# A nanobody against a mycobacterial helix-turn-helix domain

An arginine near the end of a helix marks this site on a helix-turn-helix domain-containing protein from Mycobacteriaceae. Around it lie glutamates, a second arginine and a patch of aliphatic side chains. The binder was a 126-residue nanobody, numbered here sequentially rather than by an antibody scheme. All structures and binding effects were computed, and would need confirming by experiment.

Target sequence: MAIEDAASQRNQGNSLTAEVPPPSPWLTRPELAERLRVTVSTLASWASSGIGPRYARFGKYARYRMSDVIAWEEAQLTGGESA

Starting nanobody: QVQLVESGGGLVQAGDSLRLSCAASGRTYTIVSVAWFRQAPGKEREFVAAIRWYTEKTYYADSVRGRFTISKDNAKNTVNLRMNSLKSEDTAIYYCAAGPPLTLRLQYLAEGYDYWGQGTQVTVSS

A model of the two together, with the target as the first chain:
Amino acid sequence: MAIEDAASQRNQGNSLTAEVPPPSPWLTRPELAERLRVTVSTLASWASSGIGPRYARFGKYARYRMSDVIAWEEAQLTGGESA
Amino acid sequence: QVQLVESGGGLVQAGDSLRLSCAASGRTYTIVSVAWFRQAPGKEREFVAAIRWYTEKTYYADSVRGRFTISKDNAKNTVNLRMNSLKSEDTAIYYCAAGPPLTLRLQYLAEGYDYWGQGTQVTVSS
Repeated sequence: MAIEDAASQRNQGNSLTAEVPPPSPWLTRPELAERLRVTVSTLASWASSGIGPRYARFGKYARYRMSDVIAWEEAQLTGGESA
Repeated sequence: QVQLVESGGGLVQAGDSLRLSCAASGRTYTIVSVAWFRQAPGKEREFVAAIRWYTEKTYYADSVRGRFTISKDNAKNTVNLRMNSLKSEDTAIYYCAAGPPLTLRLQYLAEGYDYWGQGTQVTVSS
């Protein structure tokens, strides 16, 4: 009876856990405030004024996708650097 | 709430290469940039290189341009500094720093960074 070594086949070029990128994390308003070093009320004011990072509203709660936060931050830096 | 641990320092000869690593843990969603700074005896701490955590854009001091490469290993949550063509003037304690430098000007300044490692010595002999 021959026993085949399948361990290298399971690991070869096909790691299912590595192929599914983790979803972009969502930040609560307090978490984003911590990241940006602003207050939660500042973020609420930005949202009310139509500025700041994009967000999704789940009822009364705002949630910020990390990819949208990053895009907003980079837009701020480009204006400061490239000018 | 972010912890940084440097490794990879040591004694090398001029012309050699060395790789420093900075492992980040904790609330990494607060990290905007990671930077390396260095301090030689009798000198002020100076900026070496930075990488934006999520976009991986890189920035270098003129004194290391073309010789050093900063990169991020997403699987290990580490930032690496590959130092090639080392010179005796590169001798210093190298510090990893992380934080939210909210402008590009602050990215080059130690005051833009909240979290610091303990440093790793790099000594380049001639």

In the starting model, CDR1 lay against target E31, E34 and that central arginine, R35. CDR2 met target M66, I70 and E74, while CDR3 reached target L36, R37, L77 and E81. Each step made several changes to the baseline, the best design up to that point.

## R52->D/Y54->W/P100->V

Binder R52 formed a salt bridge with target E74, Y54 rested on target M66 and I70, and P100 lay against target R37. Introducing R52->D/Y54->W/P100->V decreased the predicted affinity, and the baseline stood. No reliable complex emerged. An aspartate facing E74 may have turned attraction into repulsion, though the three changes cannot be separated.

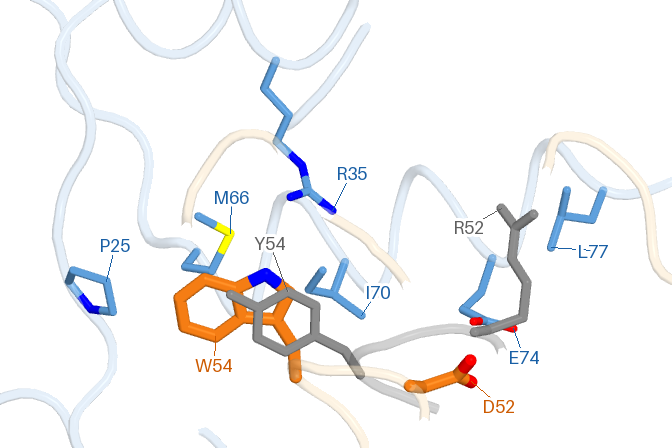
Y54->W and R52->D near target M66, I70 and E74, with old side chains gray, new ones orange and target residues blue. These views use one predicted model apiece and draw its polar contacts as dashes; the text follows the consensus of the predictions, so the two can differ.

## Y29->F/L102->F

In CDR1, Y29 touched target L27 and E31 and hydrogen-bonded to E34 and, through the backbone, R35. In CDR3, L102 touched target L36. Introduced together, Y29->F/L102->F was a predicted improvement and became the baseline. The pose shifted. F29, lacking a hydroxyl, lost the bond to E34 but packed against it, and F102 still met L36. Such similar contacts do not explain the gain.

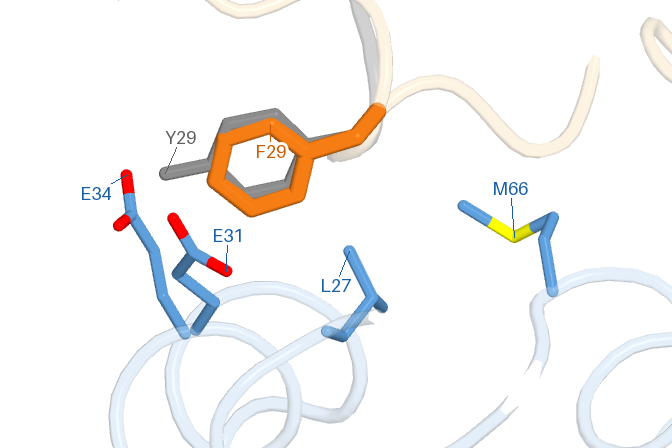
Y29->F among target L27, E31, E34 and M66.

## F29->W/I31->F

Binder F29 lay across target L27, E31 and E34, and both it and I31 made backbone hydrogen bonds with target R35. In silico, the F29->W/I31->F variant's affinity declined, so it was dropped. The larger rings kept those contacts, but the pose moved and binder R27 stopped packing against E34. Added bulk perhaps displaced the loop without gaining a partner.

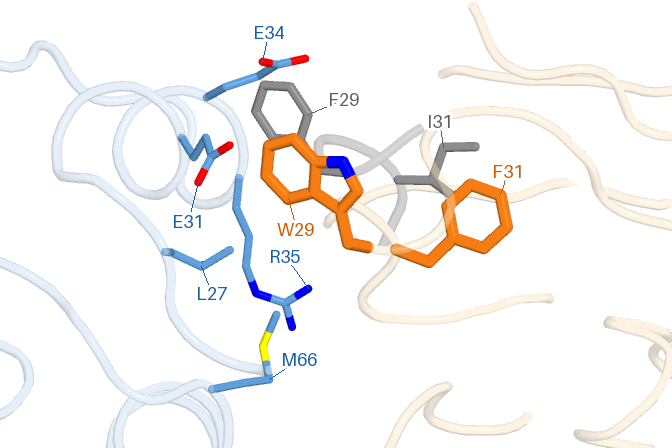
F29->W and I31->F near target L27, E31, E34 and R35.

## R52->N/Y54->W/F102->L

Binder R52 still paired with target E74, Y54 covered target M66 and I70, and F102 met target L36. The computed consequence of R52->N/Y54->W/F102->L was a gain in binding, and all three were carried forward. In the shifted pose, N52 only grazed E74 and L102 only grazed target L77. W54, however, added target R35 to its partners, and binder T30 gained a backbone hydrogen bond with target R37. The broad indole plausibly bridged the arginine and the nonpolar patch. Since W54 also appeared in the first step, it evidently did not guarantee a gain.

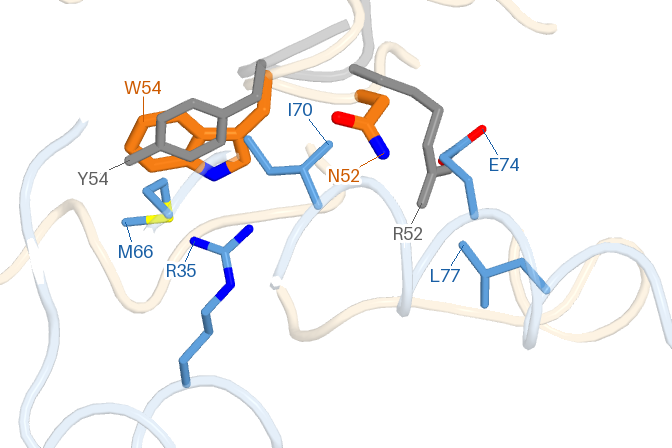
Y54->W and R52->N near target R35, M66, I70 and E74.

## T55->S/P101->F

Binder T55 leaned on target E74, and P101 nestled against target L36, E73 and L77. Introducing T55->S/P101->F sharply decreased the predicted affinity, and neither was kept. The complex could not be modelled with confidence. Serine lacks threonine's methyl group, while phenylalanine adds bulk and removes proline's backbone constraint; either could have spoiled a close fit.

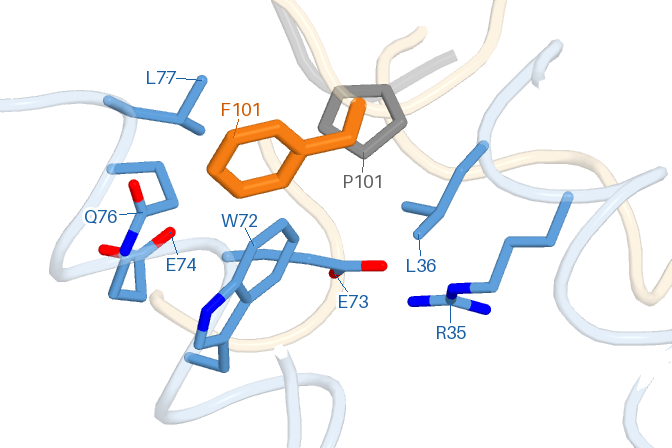
P101->F near target L36, E73 and L77, with the variant laid onto the earlier pose.

## R27->L/V32->D

Binder R27 made a salt bridge with target E34, and V32 packed against target R35. Introduced into this binder, R27->L/V32->D was a severe predicted setback and was discarded. No dependable pose remained. Leucine cannot form the ion pair, and although aspartate might seem suited to R35, burying its charge near target E73 may have been costly.

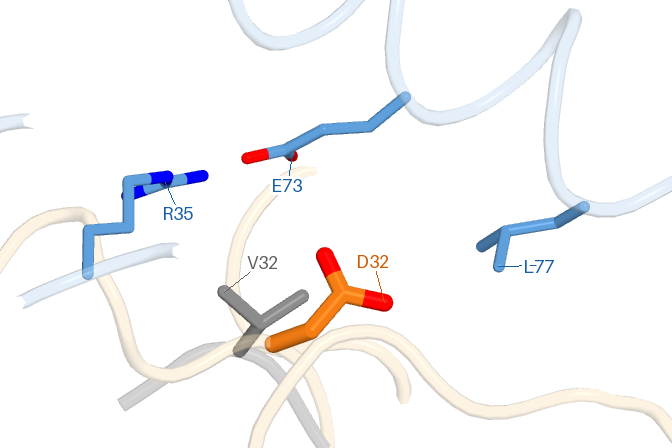
V32->D near target R35, E73 and L77, with the variant laid onto the earlier pose.

## N52->F/G99->Y/L104->F

Binder N52 and G99 brushed target E74 and R37, respectively, and L104 rested on target E81. In silico, the N52->F/G99->Y/L104->F variant's affinity fell far below the baseline, which was retained. F52 and Y99 found no lasting partner, and F104 moved to target L77. The shifted binder gained some packing elsewhere, but lost the T30 bond to R37, the W54 contact with target R35 and the T55 contact with E74. The rings may have pushed it off better contacts than they supplied.

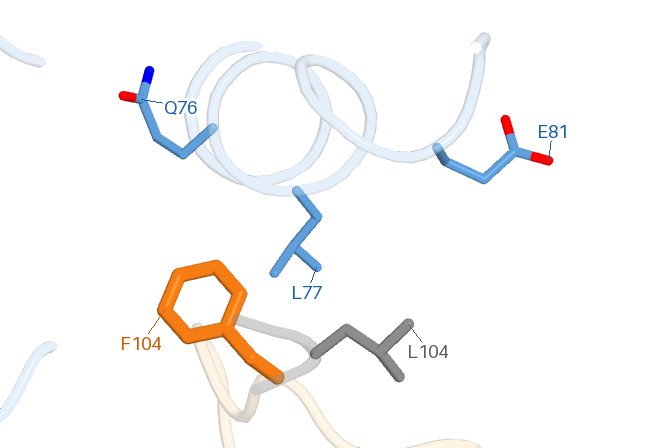
L104->F near target Q76, L77 and E81.

## F29->Y/T30->A/Y108->R

Binder F29 touched target L27 and E31, T30 touched target E34 and R35, and Y108 had no consistent partner. For complex formation, F29->Y/T30->A/Y108->R brought a predicted gain and became the baseline. The pose shifted, and the restored Y29 hydroxyl bonded to E34, while binder R27 lost its packing there. A30 kept the contact with E34 and the backbone bond with target R37; R108 made no steady contact. The regained hydrogen bond may have helped in this setting, although an earlier step had improved while removing it.

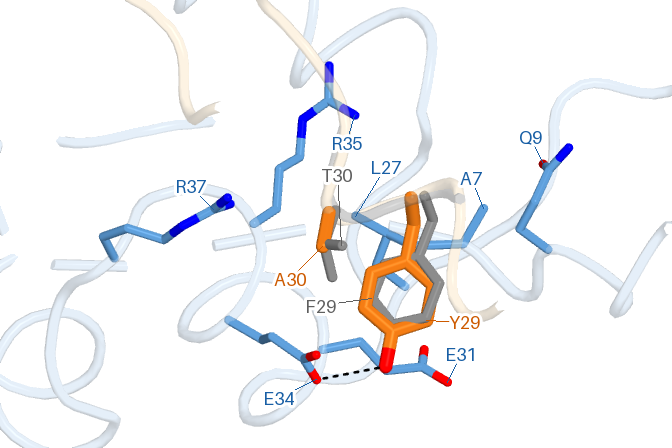
F29->Y and T30->A near target E31, E34, R35 and R37, with the old binder laid onto the new pose.

## T55->S/P100->H/T103->S

Binder T55 contacted target E74, P100 contacted target R37, and T103 skimmed target L77 and E81. Introducing T55->S/P100->H/T103->S greatly decreased the predicted affinity, leaving the baseline in place. The binder's placement became uncertain. Both T55->S and the loss of P100 had appeared in earlier losses, making either a suspect.

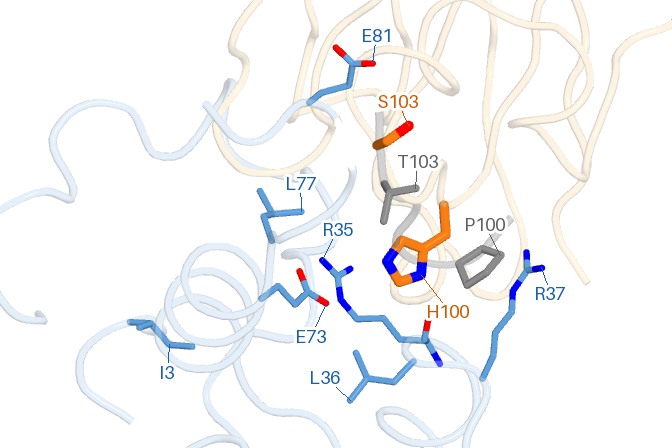
P100->H and T103->S near target R37, L77 and E81.

## W54->F/P101->S/D114->T

Binder W54 spanned target R35, M66 and I70, P101 met target L36 and E73, and D114 formed a salt bridge with target R37. Introduced together, W54->F/P101->S/D114->T was a major predicted setback and was not adopted. No credible pose was found. A smaller ring, a looser loop and a missing charge probably weakened several anchors at once.

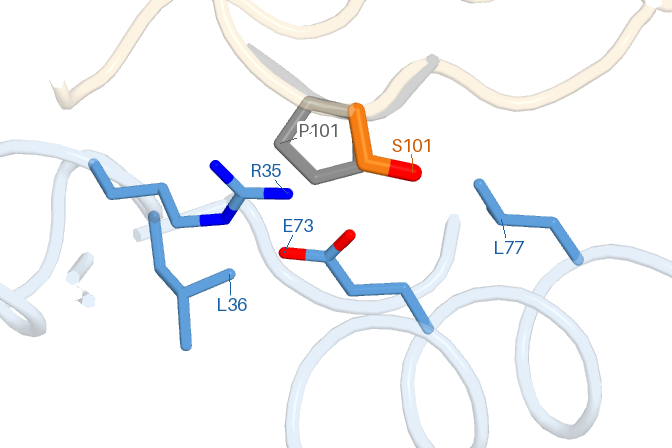
P101->S near target L36 and E73, with the variant laid onto the earlier pose.

## G26->S/T55->K/G99->Y

Binder G26 had no regular partner, T55 lay against target E74, and G99 just reached target R37. In silico, the G26->S/T55->K/G99->Y variant's affinity dropped steeply, and the baseline stayed. The model settled on no trustworthy arrangement. Lysine complements E74 in charge but may have been too long here, and replacing two glycines could have strained the loops.

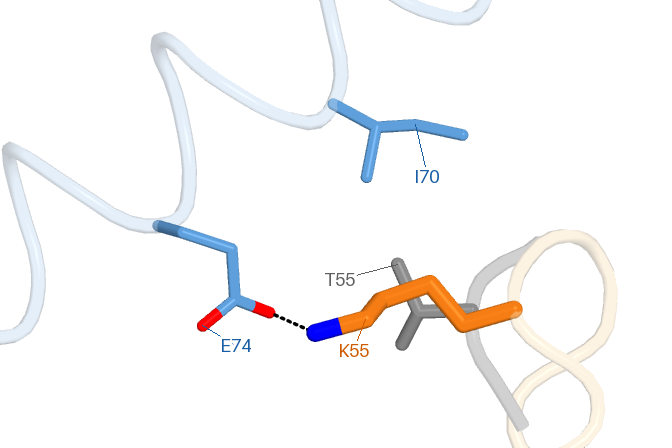
T55->K near target I70 and E74.

## I31->L/L102->D

Binder I31 and L102 made only glancing contact, with target R35 and L77 respectively. The computed consequence of I31->L/L102->D was a large loss of binding, and the pair was set aside. No convincing complex formed. The faint original contacts explain little, though aspartate would be a poor neighbour for a leucine flanked by glutamates.

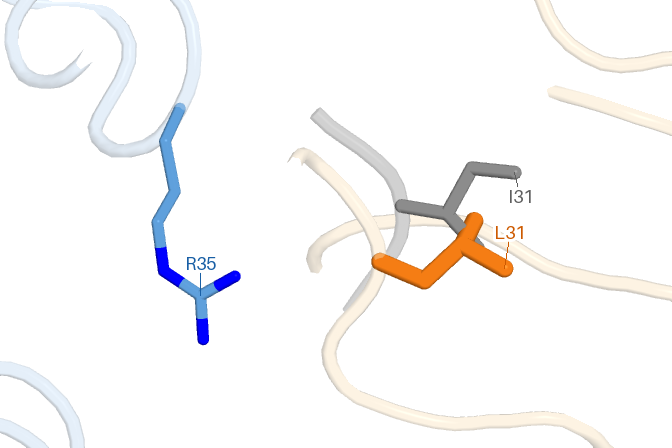
I31->L beside target R35.

## V32->I/N52->E

Binder V32 sat against target R35, and N52 lay at the fringe of target E74. Introducing V32->I/N52->E strongly decreased the predicted affinity, so neither was retained. The pose was left unresolved. As in the first step, an acid at position 52 may have repelled E74, while isoleucine's extra carbon may have crowded R35.

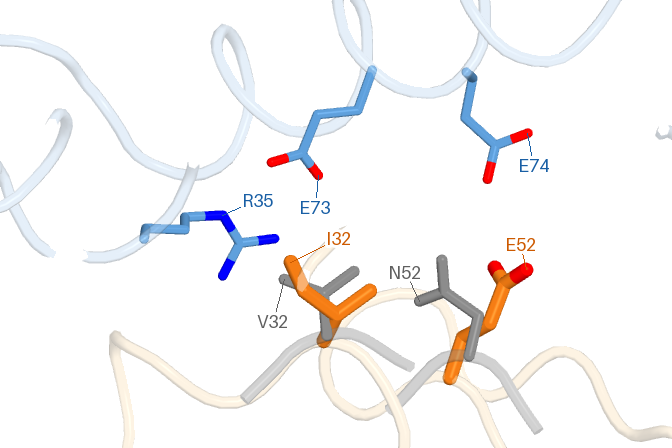
V32->I and N52->E near target R35, E73 and E74.

## G26->H/G99->N/L106->K

Binder G26 and L106 had no stable contacts, and G99 lightly touched target R37. Introduced into this binder, G26->H/G99->N/L106->K was a large predicted setback and went no further. The nanobody adopted a different pose, with H26 hydrogen-bonded to target E34 and neither N99 nor K106 engaged. One new bond apparently could not compensate for leaving the earlier arrangement.

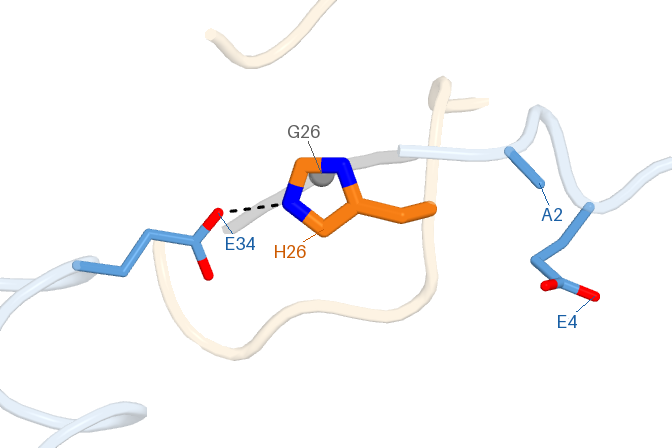
G26->H near target A2, E4 and E34, with the old binder laid onto the new pose.

## A30->S/W54->L/T103->V

Binder A30 met target E34 and R37, W54 covered target R35, M66 and I70, and T103 brushed target L77 and E81. In silico, the A30->S/W54->L/T103->V variant's affinity declined markedly, and the baseline held. Its docking was too uncertain to interpret. Leucine is hydrophobic but lacks the flat face that probably let tryptophan cover three residues.

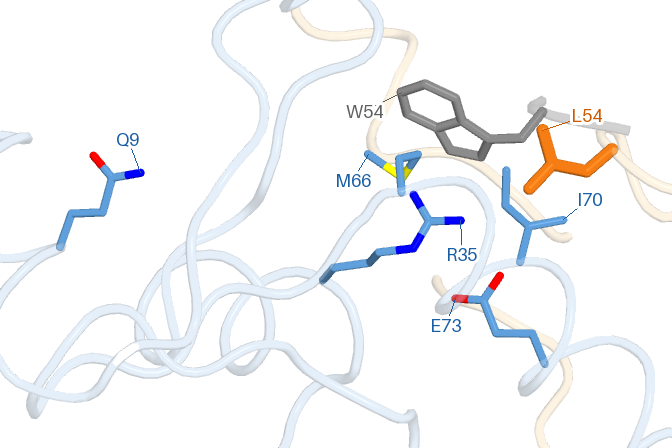
W54->L near target R35, M66 and I70.

## A30->Y/R105->K/L106->N

Binder A30 fitted against target E34 and shared a backbone bond with target R37, whereas R105 and L106 had no steady partners. For complex formation, A30->Y/R105->K/L106->N meant a heavy predicted loss, and it was abandoned. No reliable pose resulted. Tyrosine may not fit where the backbone approaches so closely, though indirect effects on CDR3 remain possible.

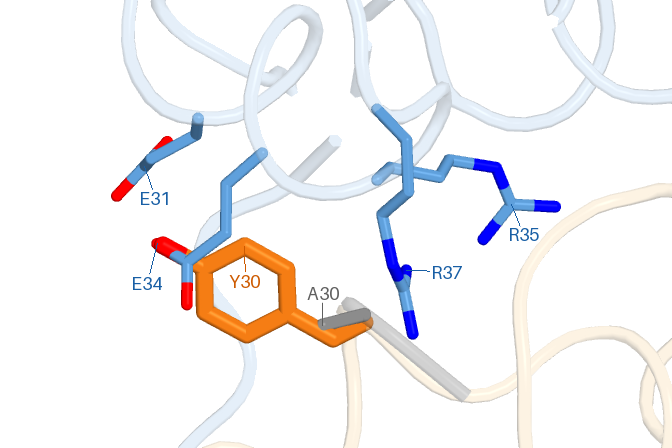
A30->Y near target E34, R35 and R37, with the variant laid onto the earlier pose.

## A30->S/W54->Y/R108->Y

Binder A30 adjoined target E34 and R37, W54 lay on target R35, M66 and I70, and R108 lacked a consistent contact. Introducing A30->S/W54->Y/R108->Y, which restored two starting residues, decreased the predicted affinity substantially; the baseline was kept. No well-defined complex appeared. Y54 had not packed against R35 in the starting model, so the indole may have been missed, but A30->S had also accompanied an earlier loss.

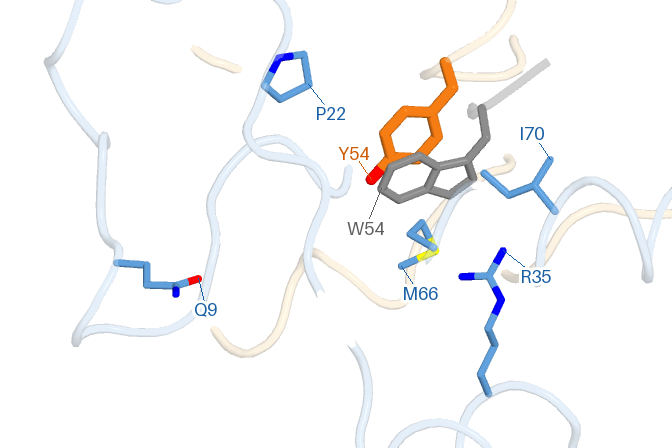
W54->Y near target R35, M66 and I70.

## V32->Y/L106->R

Binder V32 packed against target R35, while L106 had no lasting contact. Introduced together, V32->Y/L106->R was a pronounced predicted setback and was rejected. Y32 merely grazed target R35, E73 and E74, and R106 grazed target S82. As the pose shifted, binder I31 and P101 gained contacts with R35 and W54 reached target P25, but W54 left R35 and A30 lost target E34 and R37. The ring probably exceeded the space that valine had filled.

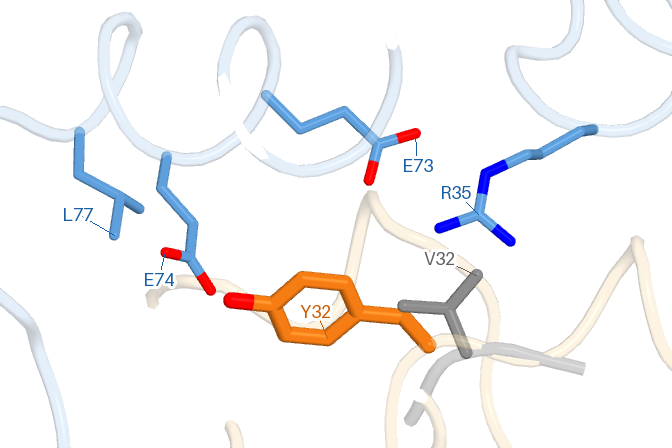
V32->Y near target R35, E73, E74 and L77.

## K57->R/D114->Y

Binder K57 and D114 formed salt bridges with target E74 and R37, respectively. In silico, the K57->R/D114->Y variant's affinity declined relative to the baseline, which remained. R57 preserved its bridge, but Y114 only packed against R37, and the shifted pose lacked binder A30's backbone bond to that residue. Losing both polar links to R37 was the likelier cause.

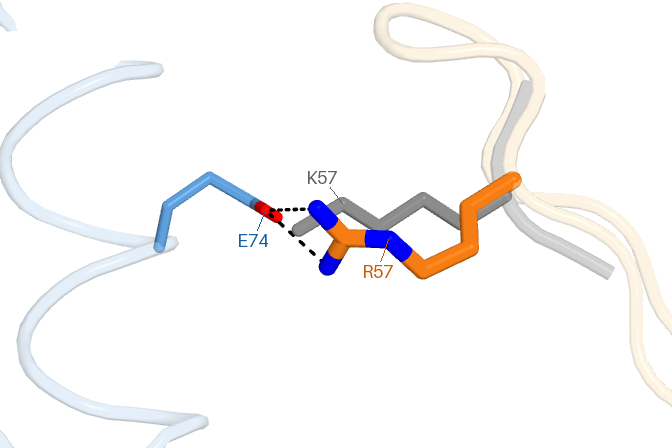
K57->R beside target E74.

## What the target asks of a binder

The best design came from the eighth step and differed from the start by T30->A/R52->N/Y54->W/Y108->R. Its predicted binding was far better than the starting design's, and its interface was modelled with moderate confidence.

Final nanobody: QVQLVESGGGLVQAGDSLRLSCAASGRTYAIVSVAWFRQAPGKEREFVAAINWWTEKTYYADSVRGRFTISKDNAKNTVNLRMNSLKSEDTAIYYCAAGPPLTLRLQRLAEGYDYWGQGTQVTVSS

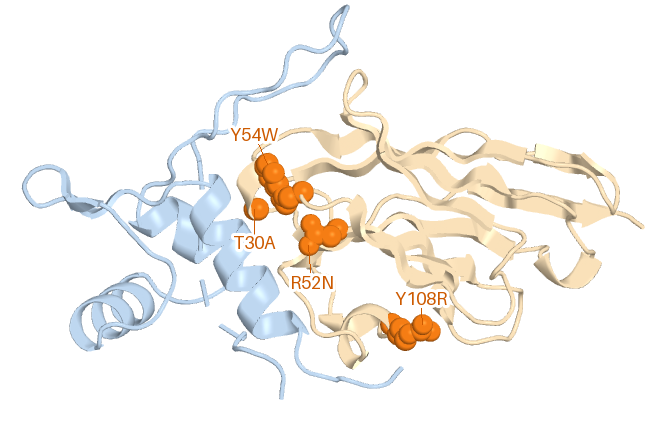
The final complex, with the target pale blue, the binder pale orange and side chains that differ from the start as orange spheres.

Because changes always came in groups, each positional preference is an inference. In CDR1, the predictions favored an aromatic ring at 29 against target L27 and E31, with tyrosine also bonding to E34. They favored a small residue at 30, where the backbone bonded with target R37, and a compact valine at 32 against target R35. In CDR2, they favored tryptophan at 54 across target R35, M66 and I70, with threonine at 55 and a positive charge at 57 meeting target E74. In CDR3, they favored proline at 100 against target R37, proline at 101 against target L36 and E73, and aspartate at 114 paired with R37.

The predictions disfavored variants with acids at binder positions 32, 52 or 102, large rings at 30 through 32, smaller side chains at 54, or replacements for T55, G99 or either proline. Overall, they favored one broad ring on the target's nonpolar patch, compact residues around it, and opposite charges facing target E74 and R37.